# Comparing minibinder mutants against CbpD

The binder covers a patch of aromatic and acidic side chains, spread over helices, loops and strands, on the chitin-binding type-4 domain of CbpD from Pseudomonas aeruginosa. All structures and changes in binding here are computed, not measured.

Target sequence: HGSMETPPSRVYGCFLEGPENPKSAACKAAVAAGGTQALYDWNGVNQGNANGNHQAVVPDGQLCGAGKALFKGLNLARSDWPSTAIAPDASGNFQFVYKASAPHATRYFDFYITKDGYNPEKPLAWSDLEPAPFCSITSVKLENGTYRMNCPLPQGKTGKHVIYNVWQRSDSPEAFYACIDVS

Starting 68-residue minibinder: MTREERLFEEVLSLLKSGNEQEAKELLEREFGSPVDAKFFSFLAELKDELDAYFVFSNFYEYKSRLMQ

The binder meets this patch with its third and fourth helices. Each mutant is built on the best design so far and compared with it, and its mutations are dropped unless stated otherwise.

## Ile39 and Val59

Would a mutant with isoleucine in place of Phe39 and valine in place of Phe59 outcompete the starting design? No, it is predicted to lose.

Both smaller side chains still touch target Tyr40, and Ile39 adds target Gln37, but aromatic rings may suit Tyr40 better. Hydrogen bonds from binder Asp51 and Asn58 to target His1 and Asn43, respectively, also disappear.

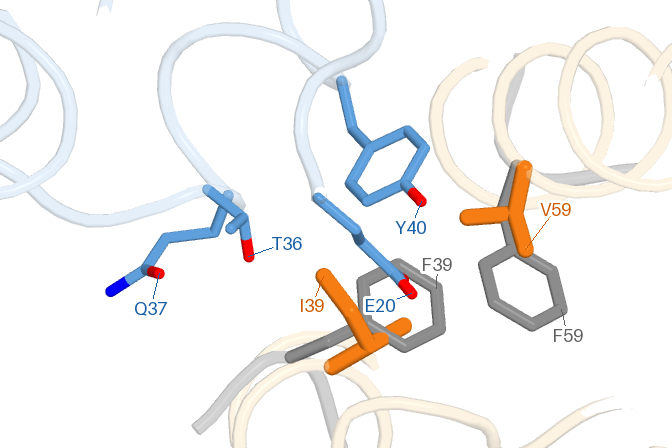
Binder Ile39 and Val59 (orange) replace phenylalanines (gray) near target Gln37 and Tyr40 (blue). These views use one predicted model apiece and draw its polar contacts as dashes; a bond that most other predictions lack is treated as absent in the text.

## Val58 and Leu65

Could valine in place of Asn58 and leucine in place of Arg65 tighten the binder's hold? No, the predicted hold is far looser.

Asn58 nestles against target Phe15, Tyr40 and Trp42, hydrogen bonding to Trp42, Asn43 and the Tyr40 backbone. Valine's side chain cannot make those bonds, and the mutant has no reliable placement. Arg65 only grazes the target, so position 58 is the likelier cause.

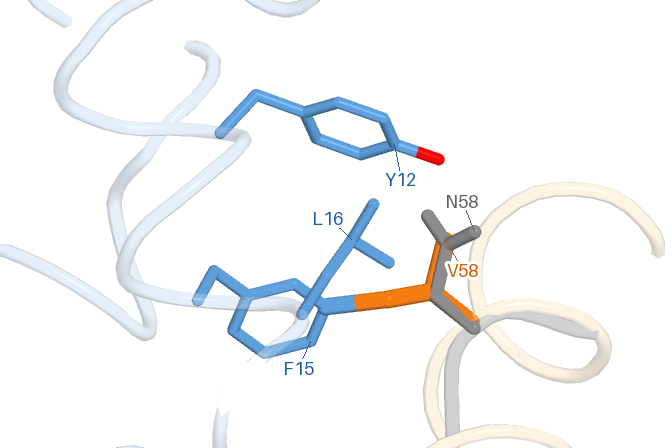
Valine in place of binder Asn58, with target Tyr12, Phe15 and Leu16.

## Arg19 and Lys46

Are arginine in place of Asn19 and lysine in place of Leu46 neutral for binding? No, they are predicted to help, and both carry forward.

Neither original loop residue holds a steady target contact, nor does Arg19. Lys46, however, forms a salt bridge with target Asp41, which probably explains the gain. Binder Glu61 also settles against target Phe15.

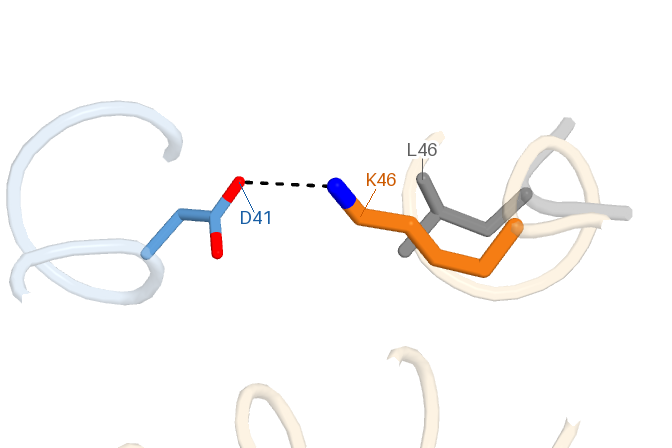
Lysine in place of binder Leu46, with target Asp41.

## Ser54, Trp55, Met59 and Asn62

Do serine in place of Phe54, tryptophan in place of Val55, methionine in place of Phe59 and asparagine in place of Tyr62 weaken binding, as a colleague thinks? Yes, predicted binding falls sharply.

The fourth helix gives up rings that cover target His1, Phe15, Tyr40 and their neighbors, while tryptophan may crowd target Asp41. No dependable complex emerges to distinguish these effects.

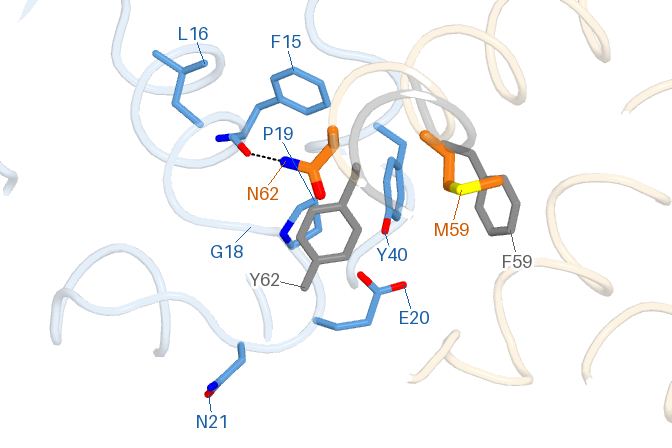
Binder mutations to Asn62 and Met59, with target Phe15, Pro19, Glu20 and Tyr40.

## His46 and Ser51

Would a mutant with histidine in place of Lys46 and serine in place of Asp51 outcompete the best design so far? No, it is expected to lose heavily.

Its docking is uncertain. Mostly uncharged histidine probably cannot sustain the salt bridge to target Asp41, and serine may be too short to inherit Asp51's hydrogen bond to target His1.

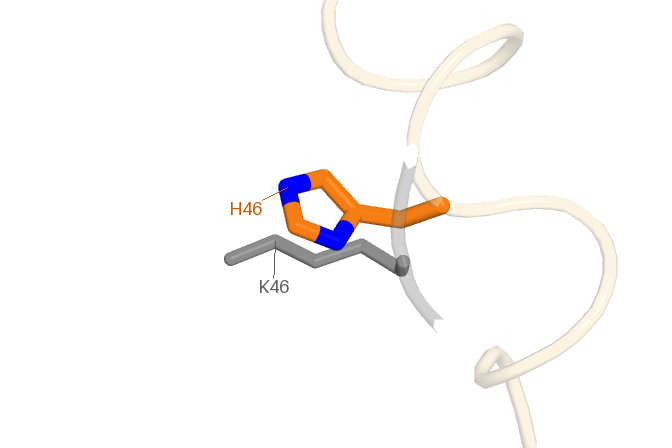
Histidine in place of binder Lys46.

## Leu38, Tyr46, Ser54 and Leu58

Could leucine in place of both Lys38 and Asn58, tyrosine in place of Lys46 and serine in place of Phe54 give a firmer grip? No, the modelled grip is much weaker.

The binder sits differently: Tyr46 meets target Ala69 and Leu70, Ser54 hydrogen bonds to target Asp41, and Leu58 touches target Tyr40 and Asp41. These contacts apparently cannot replace the salt bridge, Phe54's packing and Asn58's hydrogen bonds.

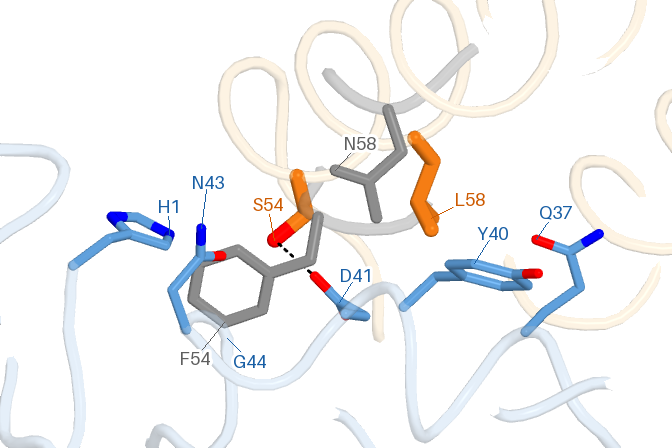
Binder mutations to Leu58 and Ser54, with target His1, Tyr40 and Asp41.

## Leu51 and Leu58

Is leucine in place of both Asp51 and Asn58 a neutral change? No, it is computed to be very detrimental.

The original side chains hydrogen bond to target His1 and around target Trp42. Leucine is roughly their size but nonpolar, which may explain why no convincing binding mode appears.

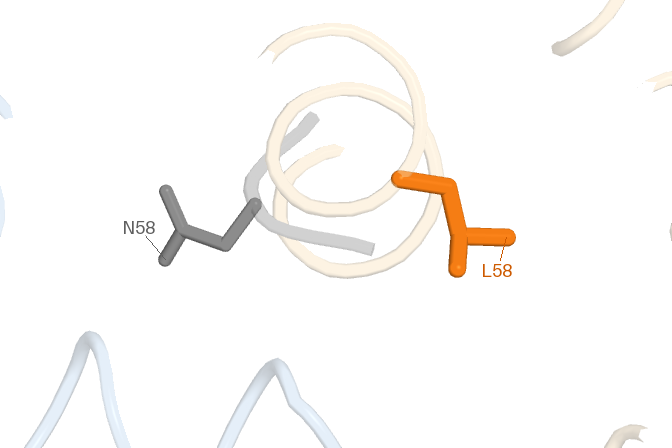
Leucine in place of binder Asn58.

## Lys12 and Pro37

Is a colleague justified in thinking that lysine in place of Leu12 and proline in place of Ala37 impair binding? No, predicted binding is comparable.

These positions, in the first and third helices, make no lasting target contact before or after. A new hydrogen bond from binder Arg65 to the backbone of target Phe15 brings no evident benefit.

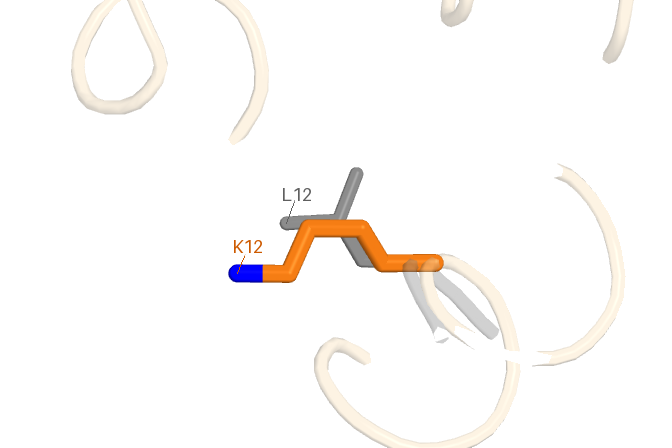
Lysine in place of binder Leu12.

## Tyr39, Leu53, Met59 and Asp61

Would tyrosine in place of Phe39, leucine in place of Tyr53, methionine in place of Phe59 and aspartate in place of Glu61 make a stronger competitor? No, this mutant is predicted to trail far behind.

Tyr39 and Leu53 make no steady contact. Met59 still touches target Tyr40, though without a ring, the shorter Asp61 loses target Phe15, and binder Arg65 loses a hydrogen bond to the backbone of target Leu16. These losses may add up.

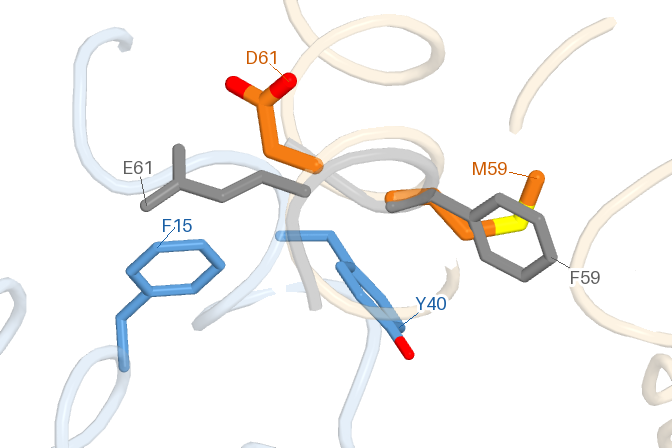
Binder mutations to Met59 and Asp61, with target Phe15 and Tyr40.

## Lys4 and Arg63

Could lysine in place of Glu4 and arginine in place of Lys63 tighten the hold? No, the computed hold stays similar.

Position 4 lies outside the interface, and arginine preserves the salt bridge to target Glu20. Contacts from binder Asn58, Glu61 and Arg65 to target Asn43, Phe15 and Leu16, respectively, lapse without apparent cost.

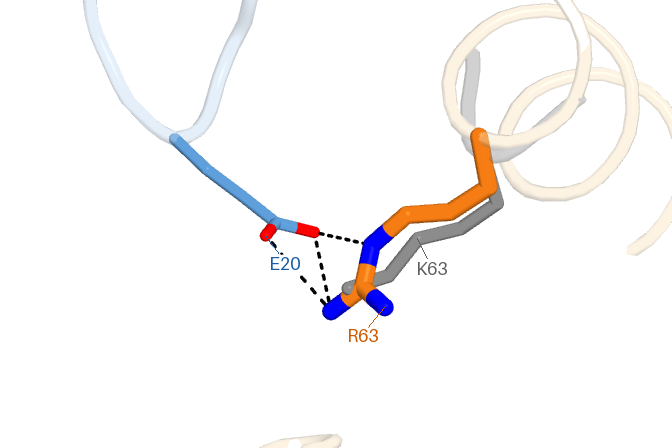
Arginine in place of binder Lys63, with target Glu20.

## Glu13 and Val40

Are glutamate in place of Ser13 and valine in place of Phe40 neutral? Not quite: they bring a slight predicted benefit, and both are kept.

Neither position, in the first and third helices, engages the target before or after. Binder Phe39 now rests on target Tyr40, while binder Arg65 loses its bond to target Leu16, so the effect is presumably indirect.

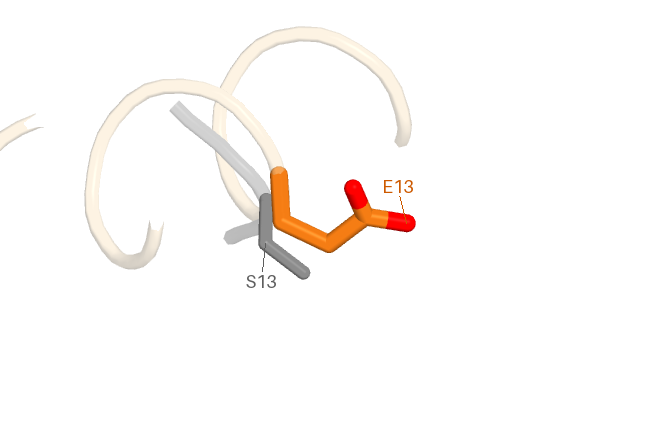
Glutamate in place of binder Ser13.

## Glu6, Lys32, Leu54 and Arg63

Do glutamate in place of Arg6, lysine in place of Gly32, leucine in place of Phe54 and arginine in place of Lys63 weaken binding, as a colleague suspects? No, predicted binding is stronger, and all four carry forward.

Leu54 keeps packing against target His1 and Ser101 but gives up Ala102. Arg63 maintains the salt bridge to target Glu20, and positions 6 and 32 stay off the interface. Binder Lys38 gains a hydrogen bond from its backbone to target Gln37, which may help, but no single mutation can be credited.

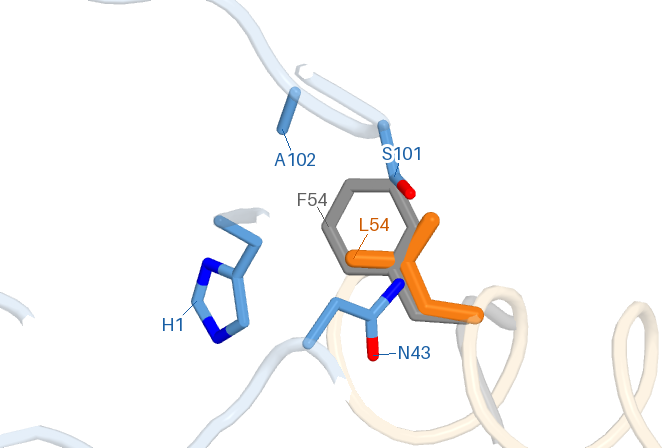
Leucine in place of binder Phe54, with target His1, Ser101 and Ala102.

## Ala42, Thr54, Leu58 and Leu59

Would a mutant with alanine in place of Phe42, threonine in place of Leu54 and leucine in place of both Asn58 and Phe59 outcompete the best design so far? No, it is expected to lose by a wide margin.

Phe42, in the third helix, spans target Gln37, Asp41 and Leu70, probably beyond alanine's reach. Asn58's amide and Phe59's ring also go, and the binder cannot be placed reliably.

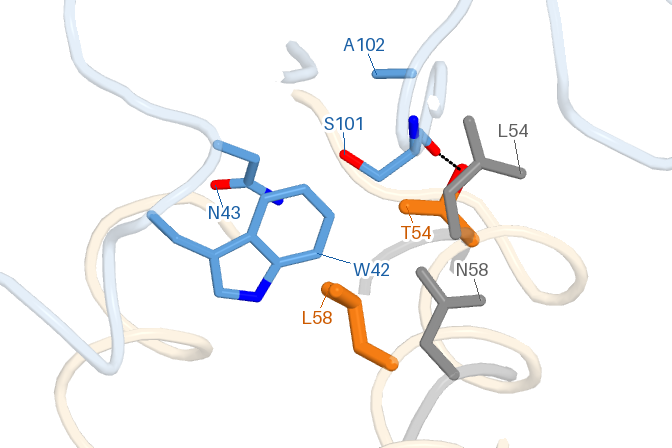
Binder mutations to Leu58 and Thr54, with target Trp42, Asn43 and Ser101.

## Thr38, Gln51, Gly55 and Tyr58

Could threonine in place of Lys38, glutamine in place of Asp51, glycine in place of Val55 and tyrosine in place of Asn58 strengthen the grip? No, the predicted grip is far looser.

The complex is poorly defined. Glycine lacks the side chain that meets target Asp41 and may destabilize the fourth helix, while tyrosine is probably too bulky for the site beside target Trp42.

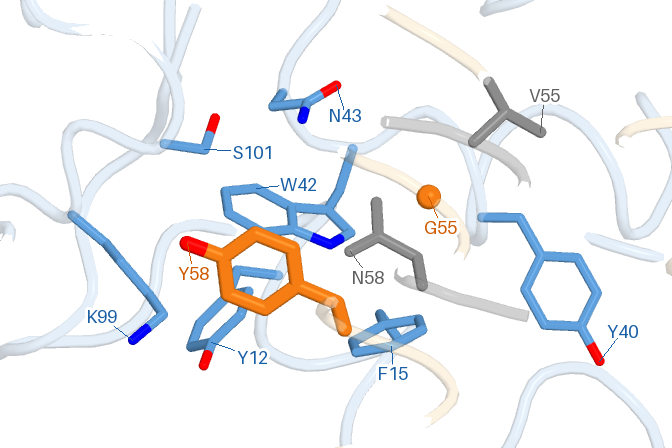
Binder mutations to Tyr58 and Gly55, with target Phe15, Tyr40 and Trp42.

## Ala17 and Lys63

Are alanine in place of Ser17 and lysine in place of Arg63 neutral for binding? Yes, they are predicted to be.

Position 17, in the first helix, has no steady target partner. Lysine pairs with target Glu20 just as arginine does, suggesting that either positive side chain serves.

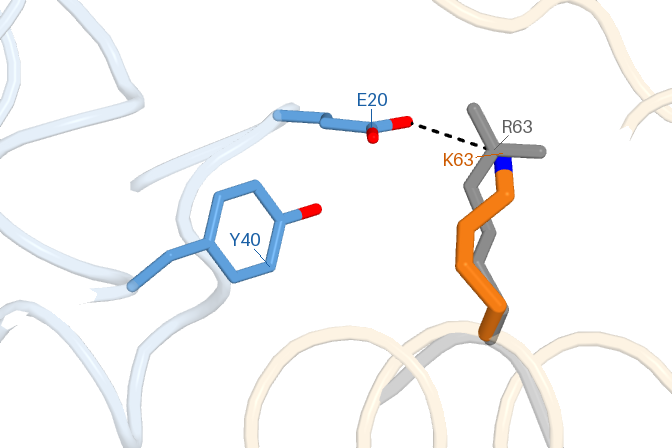
Lysine in place of binder Arg63, with target Glu20 and Tyr40.

## Gln54, Tyr55, His58 and Asn59

Do glutamine in place of Leu54, tyrosine in place of Val55, histidine in place of Asn58 and asparagine in place of Phe59 make a poorer binder, as a colleague believes? Yes, modelled binding is much weaker.

No trustworthy arrangement emerges. Polar side chains replace hydrophobic ones facing target His1, Ser101 and Tyr40, and the larger Tyr55 and His58 may fit poorly against target Asp41 and Trp42.

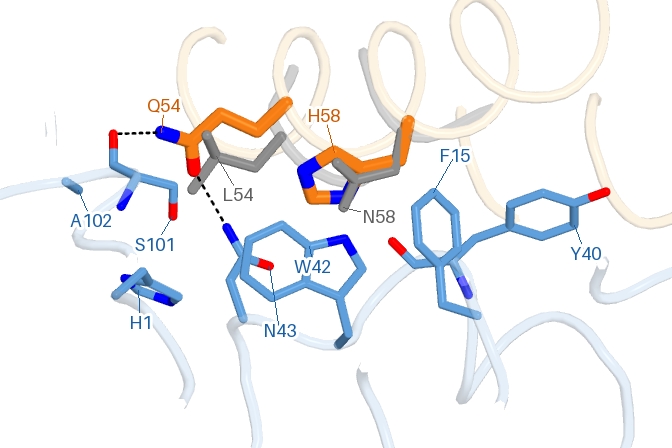
Binder mutations to His58 and Gln54, with target His1, Tyr40, Trp42 and Ser101.

## What this target wants

The best design overall carries Glu6, Glu13, Arg19, Lys32, Val40, Lys46, Leu54 and Arg63. Its interface is confidently modelled, and its predicted binding ranks far above the start.

Final sequence: MTREEELFEEVLELLKSGREQEAKELLEREFKSPVDAKFVSFLAEKKDELDAYLVFSNFYEYRSRLMQ

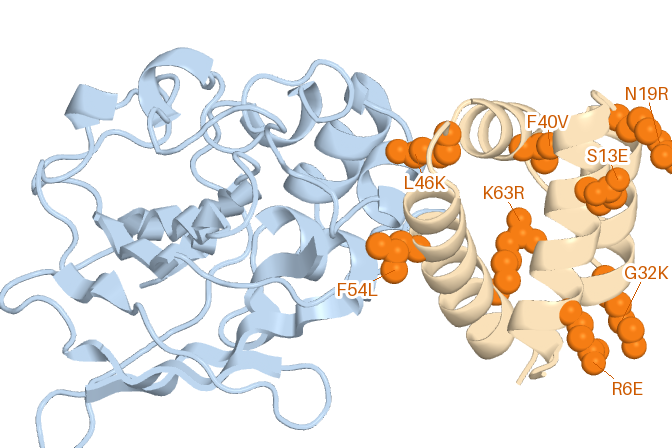
The final complex, with the target pale blue, the binder pale orange and mutated side chains as orange spheres.

The predictions favor small hydrogen-bonding residues on the binder's fourth helix: Asn58 for target Trp42 and the Tyr40 backbone, and Asp51 for target His1. They favor aromatic rings at binder positions 39, 59 and 62 around target Tyr40, and at 42 against target Gln37, Asp41 and Leu70. Hydrophobic Leu54 and compact Val55 complete the packing, while binder Lys46 and either lysine or arginine at 63 pair with target Asp41 and Glu20, respectively.

The predictions disfavor replacing binder Asn58 or Asp51, removing the charge at 46, stripping the rings at 42, 59 or 62, making 54 polar, or putting glycine or a bulky ring at 55. Every mutant combines mutations, so each of these preferences remains an inference.